A nanobody on the strands of YigI: eighteen mutation pairs, told in order

The surface we are looking at is a broad patch of beta strands, edged by a short loop. Acidic and basic side chains stand close together on it, with greasy and aromatic ones between them. It belongs to YigI, a medium/long-chain acyl-CoA thioesterase from Pseudomonadota, an enzyme that cuts fatty acyl groups from coenzyme A. The binder is a nanobody. All structures here, and every verdict on whether binding gets better or worse, are computed predictions that no experiment has checked.

Target, YigI: MSHKEEGPSGFQQLLGYRLAEWEDGYAVLELDVEHKHTNRAGVLHGGVLATLVDTACGFSATYCPVPGRVRRVVTLSLTTNFTGQVRHGLIKAVARRMSGGSRIVFCQADVFDQAGKLLGCGQGTFRYRTGSEHPEGVAL

Starting nanobody: EVKLVESGGGLVQPGGSLRLSCAASGSLSGVAFIGWYRQTPGKQRDLVADISRLGRTHYGDSVKGRFTISRDNTKNTVYLQMNSLKPEDTAVYYCYGFWLREGSYWGQGTQVTVSS

This is the structural model for those sequences.
Amino acid sequence: MSHKEEGPSGFQQLLGYRLAEWEDGYAVLELDVEHKHTNRAGVLHGGVLATLVDTACGFSATYCPVPGRVRRVVTLSLTTNFTGQVRHGLIKAVARRMSGGSRIVFCQADVFDQAGKLLGCGQGTFRYRTGSEHPEGVAL
Amino acid sequence: EVKLVESGGGLVQPGGSLRLSCAASGSLSGVAFIGWYRQTPGKQRDLVADISRLGRTHYGDSVKGRFTISRDNTKNTVYLQMNSLKPEDTAVYYCYGFWLREGSYWGQGTQVTVSS
């Protein structure tokens, strides 16, 4: 029986970020910044950066290597600090799970450009959907 | 606090090779990515090469195929093998790493000069 993999969300398809690295408590997202990601000043839109913080944090909490199974969370709160600007090129969001209990988890992410400049950082609080609190997750 | 100490810089003729080392005072097991940036006077730092926690490597376009990054976790050291050096590679080379629990650290830099 072939492994069924969850496809990209609509927002992922729109923005074009990808999951570059993933293990329990750790995730890296990558995005090639293009014009569509910029605000009226021509720099990376804060909403895009916040999306990377939110999504990288979520992945760091939802590692699920079991074929045909997934783990899902909902964001309860997200804080994002905007510390630098970029106009184009590759950026990466590096996230880790910090702490939590069986249902609530706290995560942190930092976003860098290719020069190593910190573009932003943030923290999120997430709640596991039913069944996703377990490492084996739930069926797709 | 992590300290990063570069070594192996120097003067070399075009076409030559150098190997840079970056010794970390902390364990590389906690790093998200670590590698090398370089800077010429008046310009921004540019990525030369880095290696991630899971072993993925990235290289700047101008060095791809000529430079190789590697790491030795038992020595907490990252290496940059630089082959086929060109005058354009002349720069200060900085070690940089981001540790998941400790944050970012920069080395003091080592000069590489490629001239005939």

Numbering simply runs along each chain, so it is not a standard antibody scheme.

On the target, the strands supply Glu21, Glu23, Tyr26, Glu30, Lys92, Val94, Arg96, Asp110 and Phe112; the loop supplies Gln114 to Gly116. In the starting model, the binder's CDR2 faces the acidic side: Arg53 pairs with Glu23, Arg56 with Glu30, and Leu54 lies against Glu21 and Tyr26. Asp50, also in CDR2, pairs with Lys92. Phe33 in CDR1 covers Lys92 and Phe112, while CDR3 brings Phe98 to Val94, Asp110 and Phe112. This is our first reference.

The first candidate carries Gly30Asp in CDR1 and Phe98Tyr in CDR3. The modelled interface improves, and both mutations carry forward. Residue 30 has no steady target contact before or after. Tyr98 keeps the packing of Phe98 and adds a hydrogen bond to the target's Asp110, probably a good use of a polar group on an aromatic ring. The pair was tested together, so the credit stays shared.

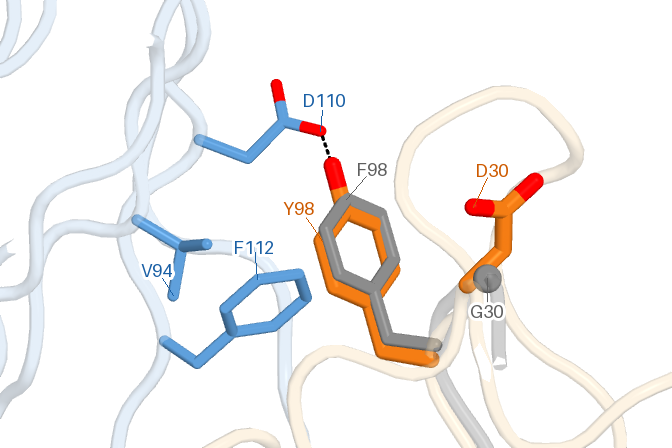
Close-up of Phe98Tyr and Gly30Asp, with the old side chains gray, the new ones orange, and target residues Val94, Asp110 and Phe112 blue. Only one of the repeated predictions is pictured each time, with dashes for its possible hydrogen bonds; a bond that most other predictions lack is treated as absent in the text.

Next come Arg53Lys in CDR2 and Leu100Met in CDR3. The modelled interaction gets stronger again, and this pair joins the reference. Lys53 keeps both the salt bridge with Glu23 and the packing on Tyr26. Met100 trades Leu100's contact with Tyr26, and a backbone hydrogen bond to Arg96, for packing along Val94, Ala95 and Arg96. Retained positive charge and a long, greasy side chain plausibly suit these two spots, though we cannot divide the gain.

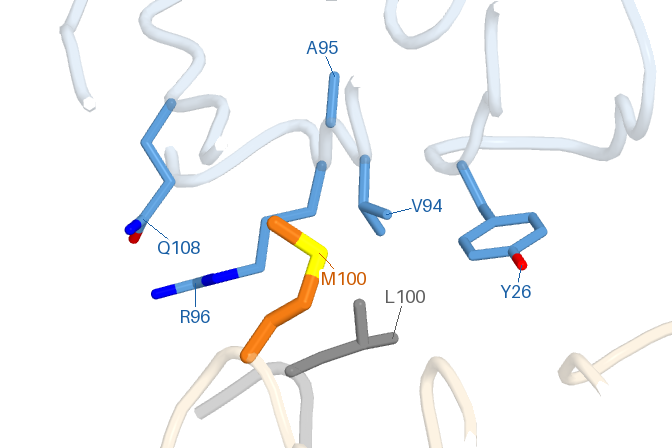
Close-up of Leu100Met with target residues Tyr26, Val94, Ala95, Arg96 and Gln108.

The following candidate combines Leu54Ala in CDR2 with Tyr98Asp in CDR3. The modelled interface deteriorates sharply, and the reference stands. Leu54 had packed on Glu21, Trp22, Glu23 and Tyr26; Tyr98 had covered Asp110 and Phe112 and hydrogen-bonded to Asp110. With the mutations, no dependable pose emerges. Alanine offers less greasy surface, and aspartate puts a negative charge near Asp110, so either change could hurt.

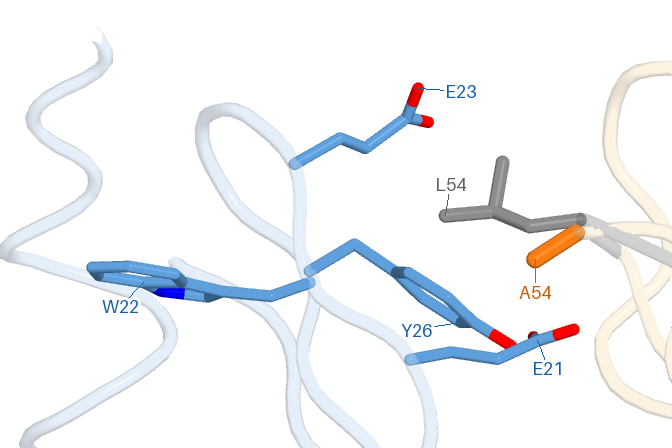
Close-up of Leu54Ala, the variant laid onto the earlier design's pose, with target residues Glu21, Trp22, Glu23 and Tyr26.

Now Arg56Tyr in CDR2 and Arg101Phe in CDR3. The modelled interaction gets much weaker, and neither mutation is kept. Arg56 had bridged to Glu30 and packed on Ala20, Glu21 and Glu30, despite having the target's Arg18 nearby. Arg101 had packed on Arg96, a neighbour of like charge. The new pose is unreliable. Losing the positive charge that faces Glu30 is a likely contributor, but the pair hides each mutation's share.

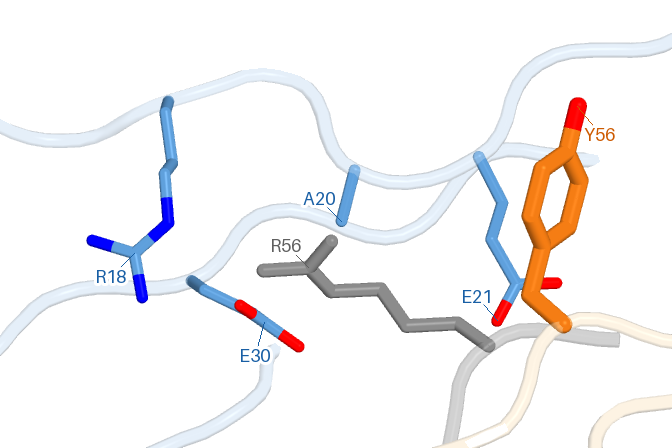
Close-up of Arg56Tyr with target residues Arg18, Ala20, Glu21 and Glu30.

Two CDR2 mutations follow: Ser52Leu and His58Phe. The modelled interaction holds about level, so the reference is unchanged. Ser52 makes only slight contact, whereas Leu52 packs on Glu21, Val28 and Lys92. Phe58 keeps His58's packing on Leu90 but gives up its hydrogen bond to Glu30. Elsewhere, Tyr37 loses a hydrogen bond to the backbone of Gln114. Perhaps the added greasy contact and the lost polar ones roughly cancel.

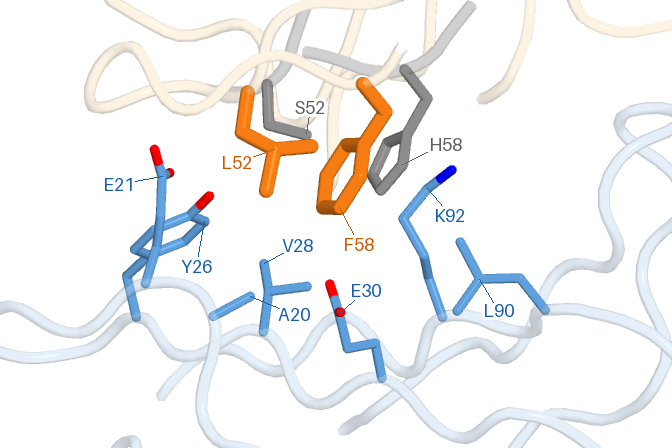
Close-up of Ser52Leu and His58Phe with target residues Ala20, Glu21, Tyr26, Val28, Glu30, Leu90 and Lys92.

We stay at position 58 with His58Asn, joined by Met100Leu in CDR3. The modelled interface deteriorates, and the reference remains. Asn58 loses both the hydrogen bond to Glu30 and the packing on Leu90. Leu100 returns to Tyr26 and regains its backbone hydrogen bond to Arg96, but leaves Val94 and Ala95. The smaller asparagine may simply cover less surface; how much the leucine matters is unresolved.

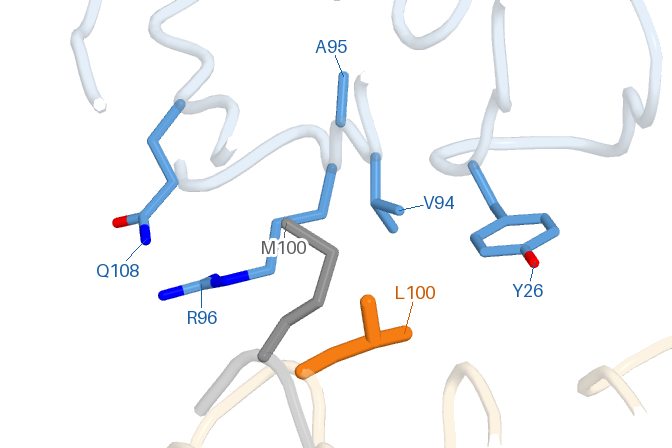
Close-up of Met100Leu with target residues Tyr26, Val94, Ala95, Arg96 and Gln108.

The next pair is Phe33Tyr in CDR1 and Ser52Asn in CDR2. The modelled interaction gets far weaker, and both are dropped. In the reference, Phe33 packs on Lys92, Val94 and Phe112, while Ser52 has little contact. The variant gives no trustworthy pose, so there are no new contacts to read. One possibility is that the added hydroxyl is unwelcome in Phe33's largely greasy surroundings.

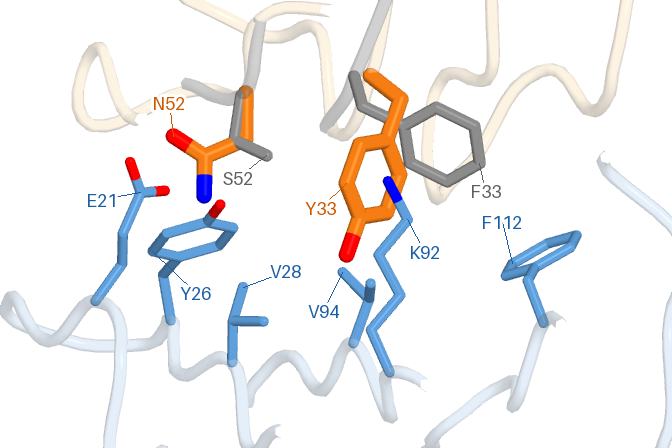
Close-up of Phe33Tyr and Ser52Asn, the variant laid onto the earlier design's pose, with target residues Glu21, Tyr26, Val28, Lys92, Val94 and Phe112.

Position 33 returns as Phe33Gln, together with Gly55Tyr in CDR2. The modelled interface deteriorates, and the reference stays put. Gln33 keeps only a faint touch on Lys92. Tyr55 has no steady contact, where Gly55 had made a backbone hydrogen bond to Glu21. Replacing an aromatic side chain with a polar one probably costs greasy contact, but the change at 55 may weigh just as much.

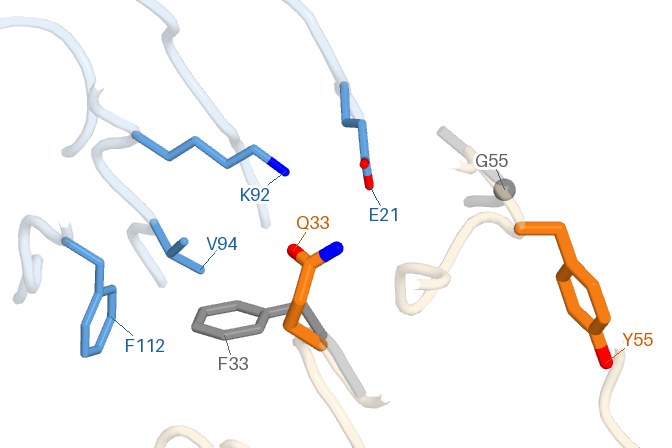
Close-up of Phe33Gln and Gly55Tyr with target residues Glu21, Lys92, Val94 and Phe112.

Consider Ser52Lys and Lys53Tyr, neighbours in CDR2. The modelled interaction gets much weaker, and the reference holds. Lys53's salt bridge with Glu23 and its packing on Tyr26 have no reliable replacement. Tyrosine cannot supply the positive charge, and Lys52 may place one too near the target's Lys92.

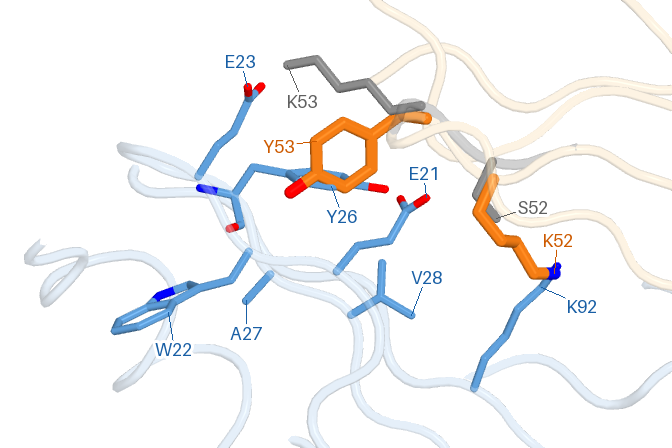
Close-up of Lys53Tyr and Ser52Lys, the variant laid onto the earlier design's pose, with target residues Glu21, Trp22, Glu23, Tyr26, Ala27, Val28 and Lys92.

The same two positions now take Ser52Val and Lys53Gln. Again the modelled interface deteriorates badly, and nothing carries forward. Glutamine is polar but uncharged, so it cannot form the salt bridge with Glu23. That fits the outcome, although valine changes at the same time and the resulting pose is uncertain.

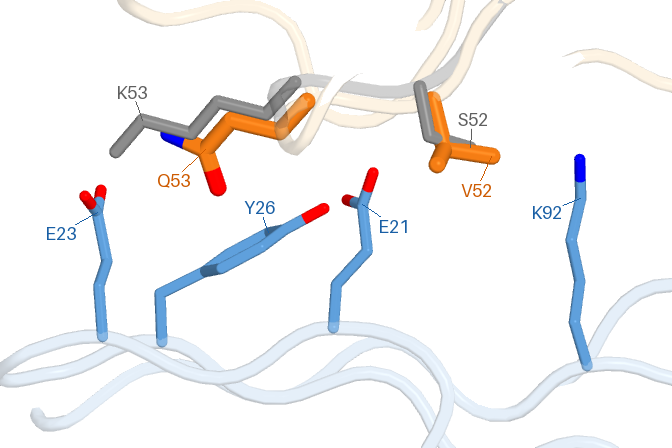
Close-up of Lys53Gln and Ser52Val, the variant laid onto the earlier design's pose, with target residues Glu21, Glu23, Tyr26 and Lys92.

Leu54Tyr and His58Leu, both in CDR2, come next. The modelled interaction gets far weaker, and the reference is kept. The binder settles in a different pose: Tyr54 hydrogen-bonds to the backbone of Gly116, and Leu58 packs on Met98 and Gln108. The old contacts with Glu21 through Tyr26 are gone from position 54. Tyrosine's larger, more polar side chain may not fit where leucine did.

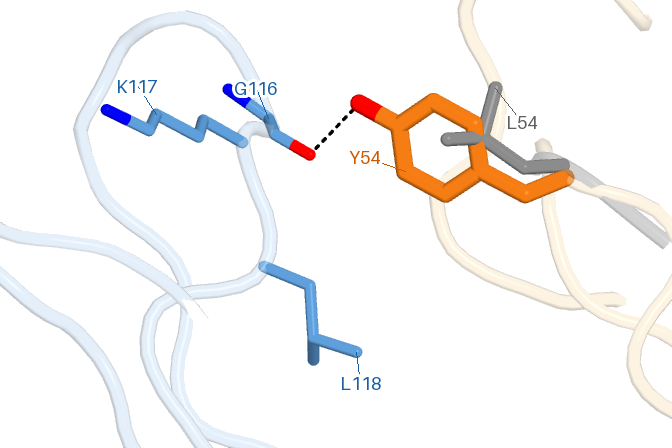
Close-up of Leu54Tyr, the old binder laid onto the new pose, with target residues Gly116, Lys117 and Leu118.

Here are Asp50Gly in CDR2 and Tyr96Glu in CDR3. The modelled interface deteriorates severely, and both are discarded. Asp50 holds a salt bridge with Lys92; Tyr96 only grazes Phe112 and Gly116. No sound pose remains. Glycine has no charge to offer Lys92, a plausible cause, but Tyr96Glu clouds the reading.

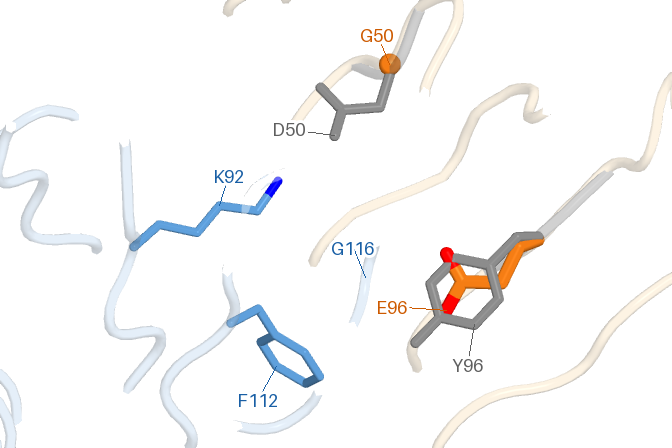
Close-up of Tyr96Glu and Asp50Gly, the variant laid onto the earlier design's pose, with target residues Lys92, Phe112 and Gly116.

Tyr96Glu appears again, this time with Phe33Met in CDR1. The modelled interaction gets much weaker, and the reference is unmoved. Methionine is greasy but not aromatic, so it may not replace Phe33 over Lys92, Val94 and Phe112. The shared Tyr96Glu could equally be the trouble in both candidates.

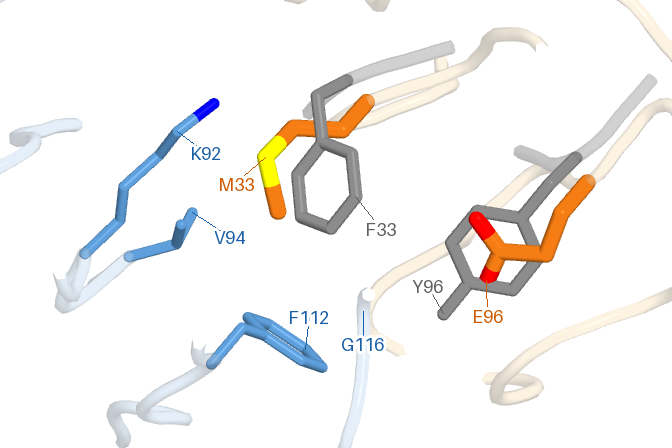
Close-up of Phe33Met and Tyr96Glu with target residues Lys92, Val94, Phe112 and Gly116.

Phe33Tyr also returns, now beside Asp50Ala. The modelled interface deteriorates greatly, and the reference survives. The pose shifts: Tyr33 lands on Val66, Arg69 and Glu136, and Ala50 finds no steady contact. Alanine, like glycine before it, cannot pair with Lys92, which may help to loosen the original placement.

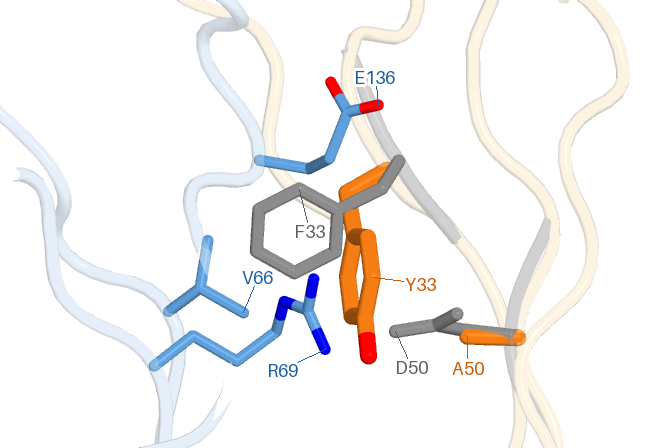
Close-up of Phe33Tyr and Asp50Ala, the old binder laid onto the new pose, with target residues Val66, Arg69 and Glu136.

Back to the two arginines, with Arg56Asn and Arg101Asp. The modelled interaction gets far weaker, and neither is retained. Asn56 is shorter and uncharged, so the salt bridge with Glu30 cannot form. Asp101 would put opposite charge near Arg96, yet any benefit from that is not enough to rescue the pair, whose pose is unreliable.

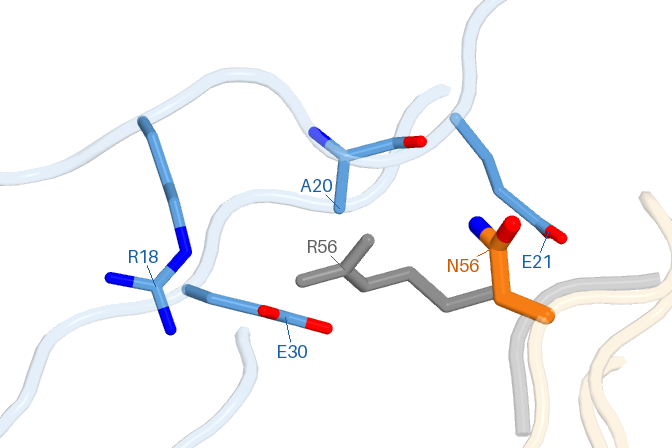
Close-up of Arg56Asn, the variant laid onto the earlier design's pose, with target residues Arg18, Ala20, Glu21 and Glu30.

Another CDR2 pair is Lys53Val and Leu54Phe. The modelled interface deteriorates heavily, and the reference continues. Valine removes the charge facing Glu23, while phenylalanine swaps leucine's shape for a bulkier ring. Either could matter, and with no firm pose the contacts cannot tell us which.

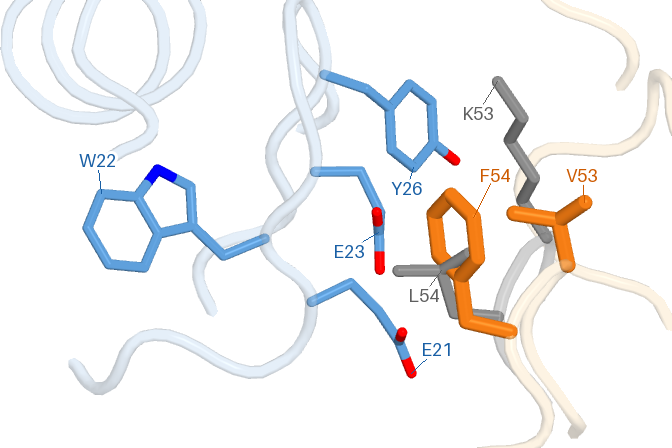
Close-up of Leu54Phe and Lys53Val with target residues Glu21, Trp22, Glu23 and Tyr26.

Now Lys53Glu in CDR2 and Tyr96Gly in CDR3. The modelled interaction gets much weaker, and both are set aside. Glu53 still packs on Tyr26 and finds a salt bridge with Arg96, but it gives up the one with Glu23. Reversing the charge likely creates repulsion on this acidic side. Gly96 has no steady contact, and Tyr37 loses its hydrogen bonds to the loop backbone at Gln114 and Gly116.

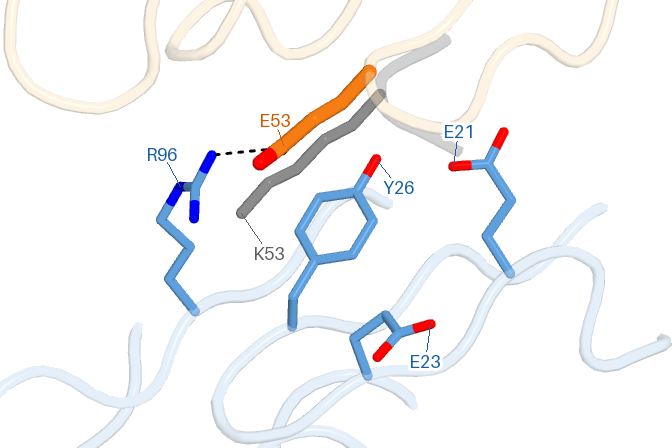
Close-up of Lys53Glu with target residues Glu21, Glu23, Tyr26 and Arg96.

Our next candidate has Ala32Gly in CDR1 and Ser104Gly in CDR3. The modelled interface improves, and both mutations enter the reference. Residue 32 touches Tyr26 and Val94 only lightly before and after, and residue 104 has no steady contact either way. Tyr98 regains packing on Val94, but Tyr37 loses those same two loop hydrogen bonds. The contacts do not explain the gain.

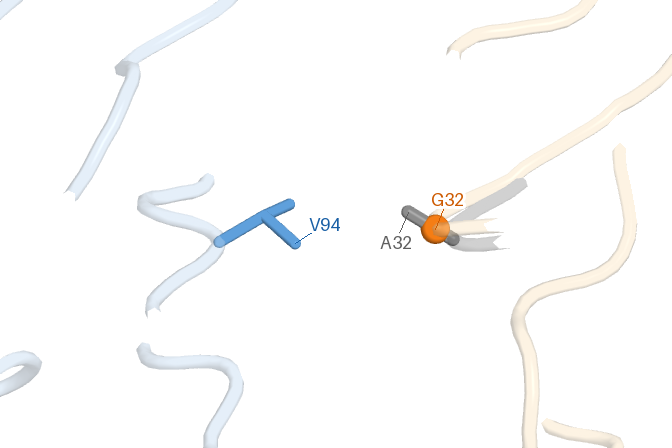
Close-up of Ala32Gly with target residue Val94.

That reference is the overall best, predicted to be far better than the starting design. It carries Gly30Asp, Ala32Gly, Arg53Lys, Phe98Tyr, Leu100Met and Ser104Gly.

Final nanobody: EVKLVESGGGLVQPGGSLRLSCAASGSLSDVGFIGWYRQTPGKQRDLVADISKLGRTHYGDSVKGRFTISRDNTKNTVYLQMNSLKPEDTAVYYCYGYWMREGGYWGQGTQVTVSS

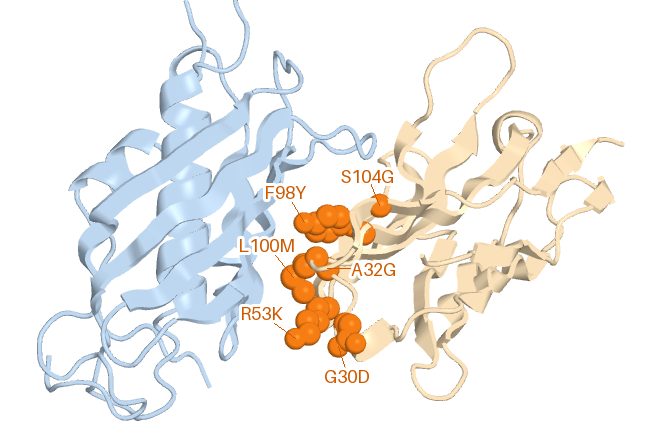
The whole final complex, with the target pale blue, the binder pale orange, and the side chains that differ from the start shown as orange spheres.

So what does this target want from a binder? The predictions favor a positive side chain at 53, facing Glu23: arginine and lysine both serve, while tyrosine, glutamine, valine and glutamate all appear in losing pairs. They favor arginine at 56, near Glu30, and aspartate at 50, opposite Lys92. Between the charges, they favor leucine at 54; alanine, tyrosine and phenylalanine all coincide with large losses.

Phenylalanine at 33 looks best kept, since tyrosine, glutamine and methionine all fare worse. At 98, tyrosine combines packing with a hydrogen bond to Asp110, and aspartate is best avoided. Methionine at 100 and glycine at 55 are reasonable choices on thinner evidence. Position 58 seems to accept histidine or phenylalanine, and 52 serine or leucine, while Tyr96 and Arg101 are safer left alone. Every one of these lessons comes from paired mutations, so each is a strong hint about a position rather than proof.